Student: One valine on a strand of the target meets both the backbone and the side chains of this nanobody. What are the two proteins?

The target, a dinitrogenase iron-molybdenum cofactor biosynthesis domain-containing protein from Bacteroidia: MSNLKNQKKHHPMKVAITSSGKELTSLPDKRFGRCNCFVIYDTESDSVEVVDNPSRDYNEGAGPAAMQLIASKGAGKIITGHLGGKAASVAKQLGIEMTPLDDNQRSVEEVIQMIKQNS

The starting nanobody: QVQLVETGGGLVQTGGSLRLSCKASGRTSSLRQMGWFRQAPGKERDFVAKINWRDGGTTYADSVKGRFTISRDNASNMVYLLMNNLKPEDTAVYYCAASTLKIINRESPGWYKYWGQGTQVTVSS

Predicted starting complex, target first:
């Protein structure tokens, strides 16, 4: 049991938030595969990386492609509004958890603060 | 819950120097990054320099590299901007800014939650 706690400390959790813009005051984007961008929050270092979403312009396969993108950034969790079936299958294969967006009009910064409180 | 107060602005001749100071107070243990922005009349706030709270890493706008130095005194919660070889285009209101997040790939003012009131720097020819 003690070894498991130490393993979790060496395995920081990154959370990908679908965002409508590239600022703290931006609202999250309800779309996953076609969202404007991703905000990748690292809960251990309190760092943020803004990642453009090229899959938003794909004719098809946007959800799975977006899932691979955030996985390549090390995300183990996503916060988004809708996750289509194909994207959900890829998330399951990669071990990525999904948390739905709140109905409230919380900004990306407010979502990050909720993550910090619940950690 | 963080307040920032800038001091050190003023009027200086071209080629002169000024040092700006920013005192952070309140819940400063939550800070991860501090920086300086400037705003000339009719323009947007532009990035000048930032310093990471934990590792002391610094980043500068290209227009000030080699002339400006950002530094921090952890014991006093002070951040400084030493400005050497000042030019008329450096004339602006200078703002101290702070974030509870380390921003990896953006220099935008929209990632800073706390702001000072600003201090005027005027560089005359």
């Amino acid at each position: 049991m003690s070894n498991l706690k130490n393993q979790k400390k060496h395995h920081p959790m990154k959370v990908a938030i679908t965002s409508s813009g590239k600022e703290l005051t931006s609202l999250p984007d309800k779309r996953f595969g076609r969202c404007n961008c991703f905000v990748i929050y690292d809960t251990e270092s309190d760092s943020v990386e803004v990642v453009d979403n090229p899959s938003r312009d794909y004719n098809e396969g946007a959800g799975p492609a977006a899932m691979q993108l955030i996985a390549s950034k090390g995300a183990g969790k996503i916060i988004t509004g809708h996750l289509g079936g194909k994207a959900a299958s890829v998330a399951k294969q990669l071990g990525i958890e999904m948390t739905p967006l709140d109905d409230n009009q919380r900004s990306v910064e407010e979502v990050i603060q909720m993550i910090k409180q619940n950690s | 819950q963080v307040q920032l107060v800038e001091t050190g602005g003023g009027l200086v001749q071209t080629g002169g120097s000024l040092r700006l100071s920013c005192k952070a107070s309140g819940r400063t243990s939550s800070l991860r990054q501090m920086g300086w922005f400037r705003q000339a009349p009719g323009k947007e706030r532009d990035f000048v320099a930032k310093i990471n709270w934990r590792d002391g890493g610094t980043t500068y706008a290209d227009s000030v590299k080699g002339r400006f130095t950002i530094s921090r005194d952890n014991a006093s919660n002070m951040v400084y901007l030493l400005m050497n070889n000042l030019k008329p285009e450096d004339t602006a209101v200078y703002y101290c800014a702070a974030s509870t997040l380390k921003i990896i790939n953006r220099e935008s003012p929209g990632w800073y939650k706390y702001w000072g009131q600003g201090t005027q720097v005027t560089v005359s020819s």

Tutor: That valine is the target's Val48, with each chain numbered sequentially rather than by an antibody scheme. Every structure and binding effect here is computed, not measured.

The binder's CDR3 loop runs along that strand, with Lys102, Ile104 and Asn105 hydrogen-bonding to the target backbone. Its Leu101 and Trp111 flank Val48, and its Gly110 makes a backbone hydrogen bond to target Leu24. Binder Arg32, in CDR1, and Lys113 form salt bridges with target Asp46 and Glu109, respectively. Each variant mutates the best binder so far, which we call the reference.

Student: Is Leu101Trp with Lys102Tyr and Ile104Tyr an upgrade?

Tutor: No, a predicted downgrade. Leu101 lies against the target's Tyr41, Asp46, Val48 and Ile112. Tryptophan keeps these, reaches further along the helix and hydrogen-bonds to Glu109. Tyr102 behaves like the lysine. However, Tyr104 loses side-chain contact with Val48, and binder Asn105 slips off target Glu49, which may outweigh the gains.

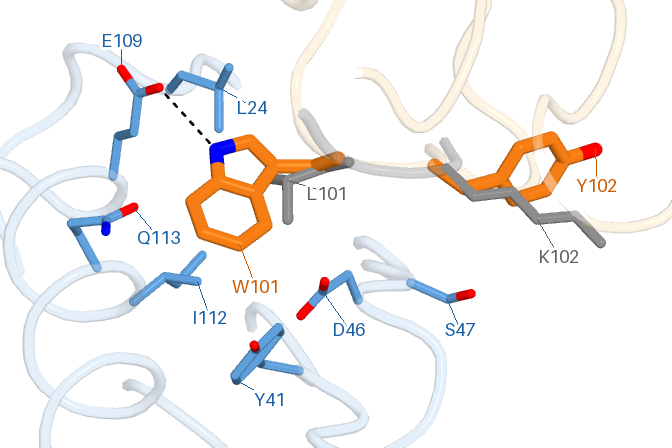
Leu101Trp and Lys102Tyr near target Tyr41, Asp46, Ser47 and Ile112, with old side chains gray, new ones orange and target residues blue. These views use one predicted model apiece and draw its polar contacts as dashes; the text goes by what most predictions agree on, which may be fewer bonds.

Student: I'm curious whether Asn105Leu with Ser108Lys holds the target more firmly than the reference does.

Tutor: No, far less firmly by prediction, and without a trustworthy pose. Asn105 lies against target Glu49 and hydrogen-bonds to the Val50 backbone, while Ser108 only grazes Glu23. Leucine's side chain cannot hydrogen-bond, a plausible cost, but the lysine could also be responsible.

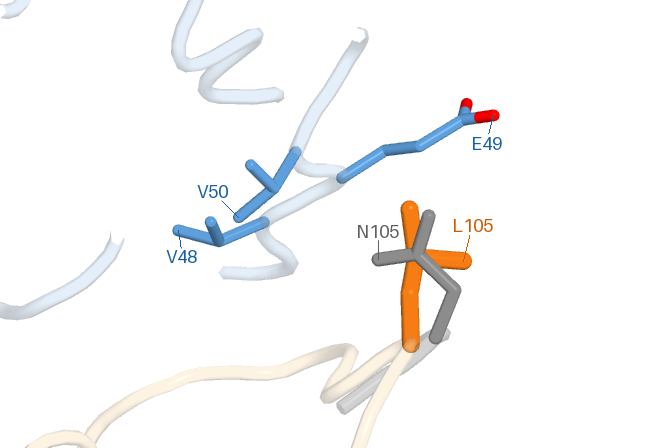
Asn105Leu, laid onto the reference pose, beside target Val48, Glu49 and Val50.

Student: Give a verdict on Arg54Lys, Thr100Ser and Ile104Thr: tighter, looser or the same?

Tutor: About the same in the model, so the reference stays. Binder positions 54, in CDR2, and 100 have only faint contacts to lose. Thr104 gives up isoleucine's packing against the target strand but keeps the backbone bond to Val48 and adds another to that residue's backbone, perhaps an even trade.

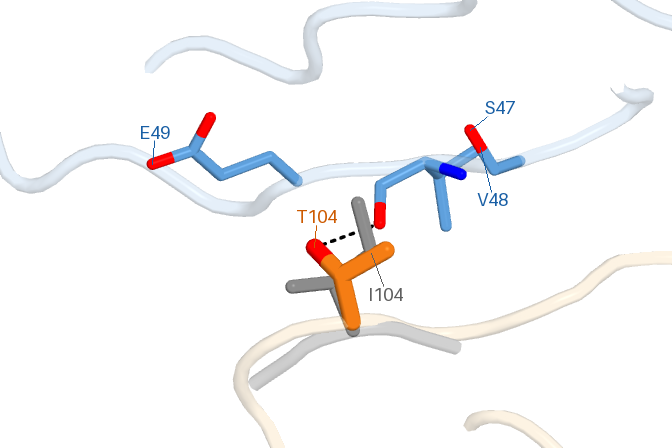
Ile104Thr beside target Ser47, Val48 and Glu49.

Student: Summarise the binding consequence of Ile104Tyr, Ser108Asp and Gly110Ile.

Tutor: Greatly reduced predicted binding, with no reliable placement. In the reference, Gly110 sits close enough to bond with the target's Leu24 backbone, so a branched side chain may not fit. Aspartate could be repelled by target Glu23, and tyrosine is bulky for the strand. These possibilities can't be separated.

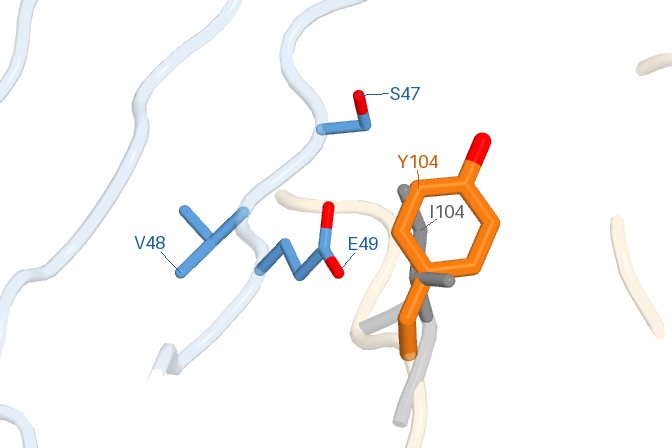
Ile104Tyr with target Ser47, Val48 and Glu49.

Student: Is Ile104Tyr with Ser108Gly an upgrade?

Tutor: No, it is modelled as a downgrade. Tyr104 gains a hydrogen bond to target Ser47 but no longer rests against Val48 or Glu49, and binder Asn105 again loses Glu49. Gly108 gives up only a faint contact. I suspect the ring fits the strand poorly, though glycine may also loosen the loop.

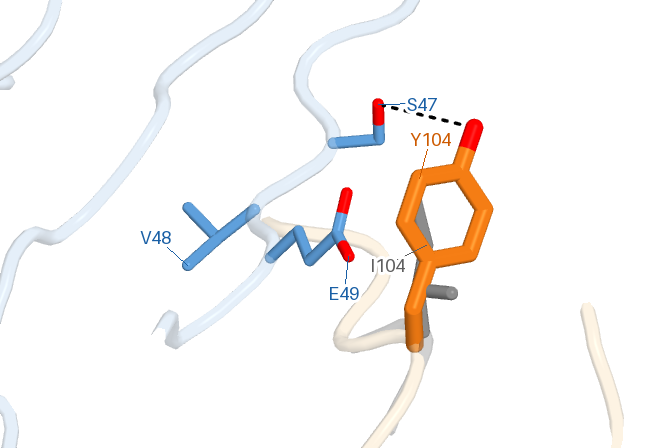
Ile104Tyr next to target Ser47, Val48 and Glu49.

Student: Would Arg32Asn, Leu101Tyr and Trp111Asp leave the target more firmly bound?

Tutor: No, the prediction is much weaker binding. Trp111 covers a greasy patch including target Leu24, Val39, Val48 and Val50. Aspartate abandons it and puts negative charge near Glu23, probably the main cost. Asn32 also gives up the Asp46 salt bridge. Binder Arg54 takes over that pairing and Tyr101 hydrogen-bonds to target Gln113, but these evidently don't compensate.

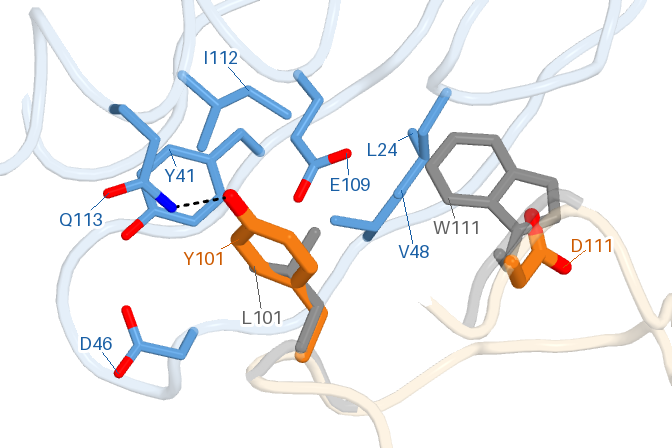
Leu101Tyr and Trp111Asp among target Leu24, Tyr41, Val48, Ile112 and Gln113.

Student: Tighter, looser or the same for Arg32Tyr with Tyr112Leu?

Tutor: Looser, as computed. Tyr32 merely brushes target Ser45, whereas arginine pairs with Asp46. Binder Arg106 also loses its salt bridge to target Asp52. Binder position 112 skims target Leu24 either way, so the lost charge pairs are the likelier explanation.

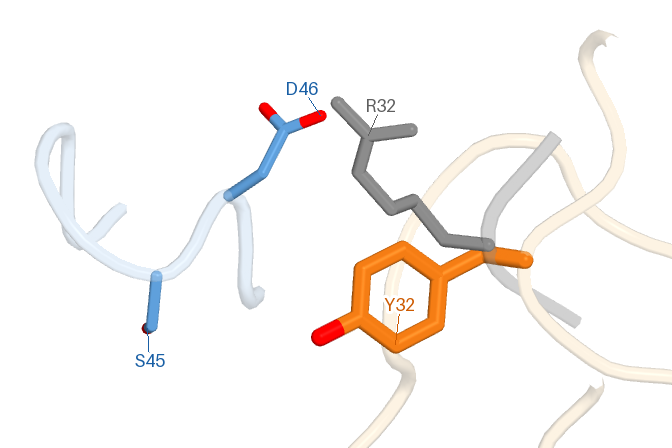
Arg32Tyr beside target Ser45 and Asp46.

Student: What do Leu101Gln, Asn105Gln and Arg106His do to binding?

Tutor: They sharply reduce predicted binding, and the pose becomes uncertain. Gln101 brings a polar amide to the largely hydrophobic surface of target Tyr41, Val48 and Ile112. Gln105 lengthens a hydrogen-bonding side chain, and His106 is unlikely to preserve the Asp52 salt bridge. No single cause stands out.

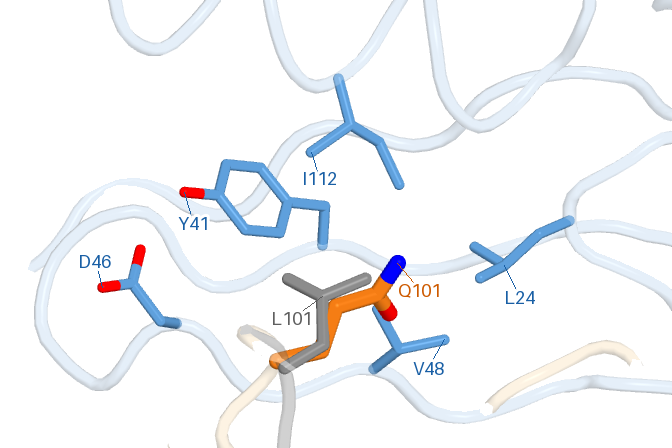
Leu101Gln, overlaid on the reference pose, near target Tyr41, Val48 and Ile112.

Student: Is Thr100Gln with Leu101Ile and Lys113Leu an upgrade?

Tutor: No, a large predicted downgrade, with no dependable pose. Leucine cannot replace Lys113's salt bridge to target Glu109. Isoleucine keeps position 101 hydrophobic, but branches closer to the backbone and may fit differently. Thr100 has only marginal contacts, though its mutation can't be cleared.

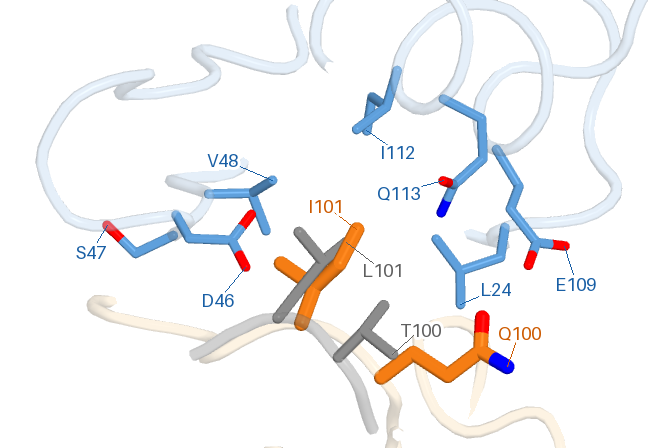
Leu101Ile and Thr100Gln near target Asp46, Val48, Ile112 and Gln113.

Student: I'd like your insight on whether Thr100Leu with Ile104Leu binds more firmly than the reference.

Tutor: Yes, more firmly in the prediction, and both mutations enter the new reference. Leu104 keeps its packing against target Ser47 and Val48, and the backbone bond, but leaves Glu49. Leu100 stays peripheral, and binder Leu101 loses touch with target Asp46. The contacts don't explain the gain.

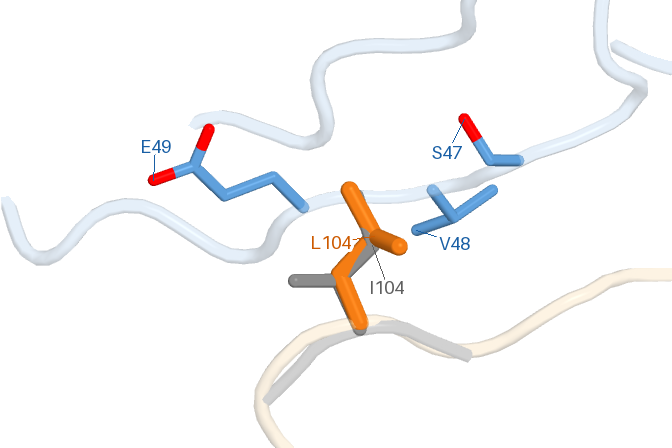
Ile104Leu against target Ser47, Val48 and Glu49.

Student: What is the verdict on Gln33Glu, Leu101Phe and Arg106Lys?

Tutor: Predicted tighter, so all three are carried forward. Phe101 retains target Tyr41, Val48 and Ile112 and adds Glu109. Binder Trp111 now reaches the target helix at Val108 and Ile112, easing off Lys22, and binder Leu104 picks up Glu49. Glu33 has no lasting contact, and Lys106 gives up both the Asp52 salt bridge and an unfavorable approach to Lys22. Fuller hydrophobic packing is a reasonable explanation, though no mutation is isolated.

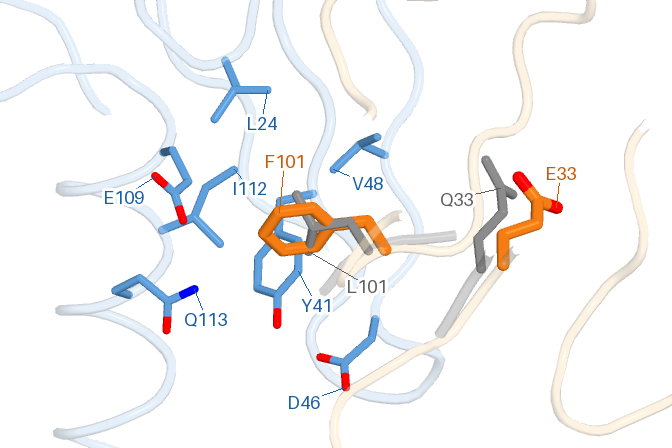
Leu101Phe and Gln33Glu, with target Tyr41, Val48, Glu109 and Ile112.

Student: Sum up the effect of Phe101Tyr, Leu104Met and Asn105His.

Tutor: Reduced binding, according to the model. Met104 keeps leucine's contacts, and His105 preserves the bond to target Val50. Tyr101 gains target Leu24 and a hydrogen bond to Gln113 but leaves Glu109, while binder Trp111 shifts from target Val108 back to Lys22. Poorer seating against the helix may matter, but the contacts are inconclusive.

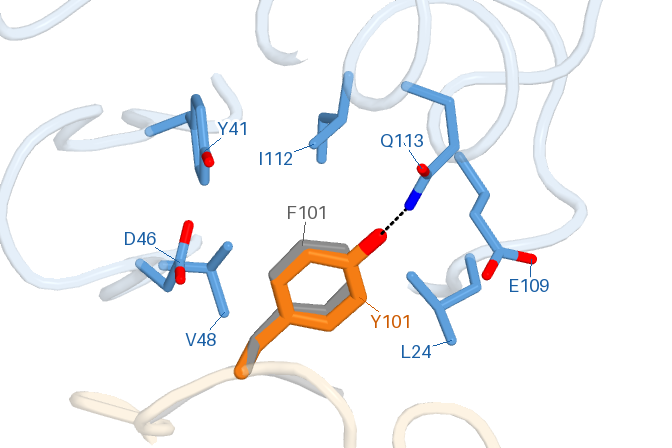
Phe101Tyr among target Leu24, Tyr41, Glu109, Ile112 and Gln113.

Student: Is Ile103Val with Glu107Asn and Ser108Asn an upgrade?

Tutor: Yes, a predicted upgrade, and it becomes the reference. Val103 settles against target Val48, which isoleucine only skims. Asn108 hydrogen-bonds to the target's Lys22 backbone, where serine has no stable contact. Position 107 stays clear of the target, and binder Trp111 trades target Val50 for Glu109. The new packing and the new bond may both help.

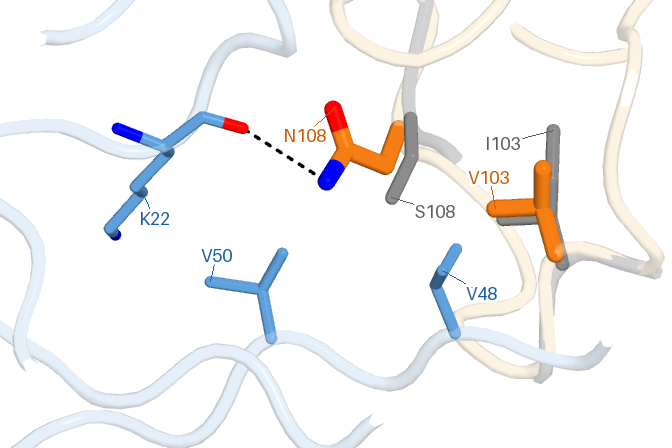
Ile103Val and Ser108Asn with target Lys22, Val48 and Val50.

Student: Do Arg32Asp, Val103Pro and Asn105Gln give a firmer hold?

Tutor: No, the expected hold is less firm. Asp32 turns the salt bridge with target Asp46 into a meeting of like charges. Pro103 and binder Leu104 both lose packing against target Val48. Gln105 keeps asparagine's contacts, so the other two mutations are the stronger suspects.

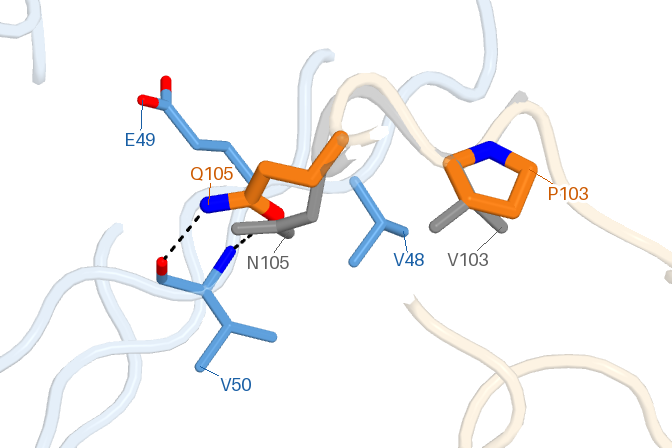
Asn105Gln and Val103Pro along target Val48, Glu49 and Val50.

Student: Tighter, looser or the same with Asn105Leu, Gly110Arg and Tyr112Arg?

Tutor: Far looser, by prediction. Leu105 loses target Glu49 and the hydrogen bond to Val50. Arg110 leans against target Glu23 but forfeits glycine's backbone bond with Leu24, while Arg112 stays marginal. Losing both anchors probably explains much of the drop.

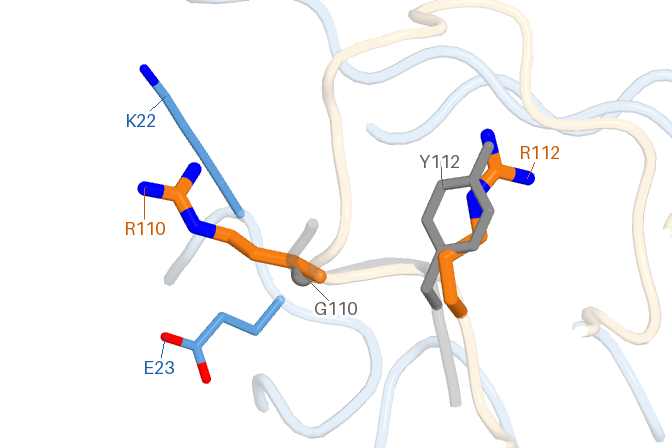
Gly110Arg and Tyr112Arg near target Lys22 and Glu23.

Student: Which design comes out best overall?

Tutor: The one carrying Gln33Glu, Thr100Leu, Leu101Phe, Ile103Val, Ile104Leu, Arg106Lys, Glu107Asn and Ser108Asn. It is predicted to bind far better than the start, with a confidently modelled interface.

Its sequence: QVQLVETGGGLVQTGGSLRLSCKASGRTSSLREMGWFRQAPGKERDFVAKINWRDGGTTYADSVKGRFTISRDNASNMVYLLMNNLKPEDTAVYYCAASLFKVLNKNNPGWYKYWGQGTQVTVSS

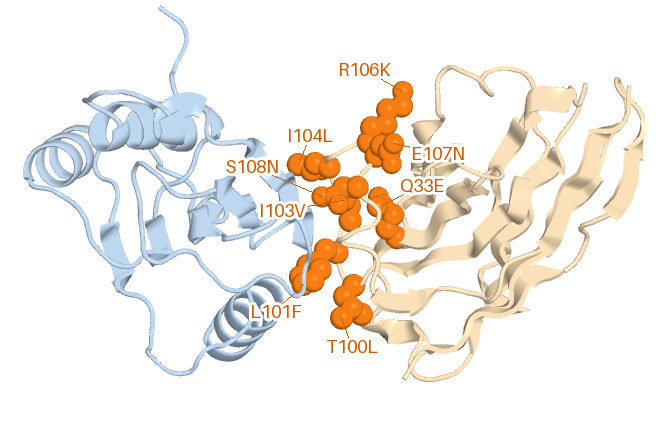
The whole final complex, with the target pale blue, the binder pale orange and side chains that differ from the start as orange spheres.

Student: So what does this target want from a binder?

Tutor: The predictions favor a loop that pairs with the target's backbone from Asp46 to Val50, through binder positions 102, 104 and 105, and surrounds Val48 with hydrophobic side chains. That means phenylalanine at 101 and tryptophan at 111, both reaching the target helix, with valine at 103 and leucine at 104. They also favor asparagines at 105 and 108 and glycine at 110 for hydrogen bonds to the target backbone, plus positive charges at 32 and 113 facing target Asp46 and Glu109.

They disfavor variants with tyrosine at 104, leucine at 105, bulk at 110, acid at 32 or 111, or polar groups at 101. Since the mutations come in groups, these are patterns rather than isolated effects.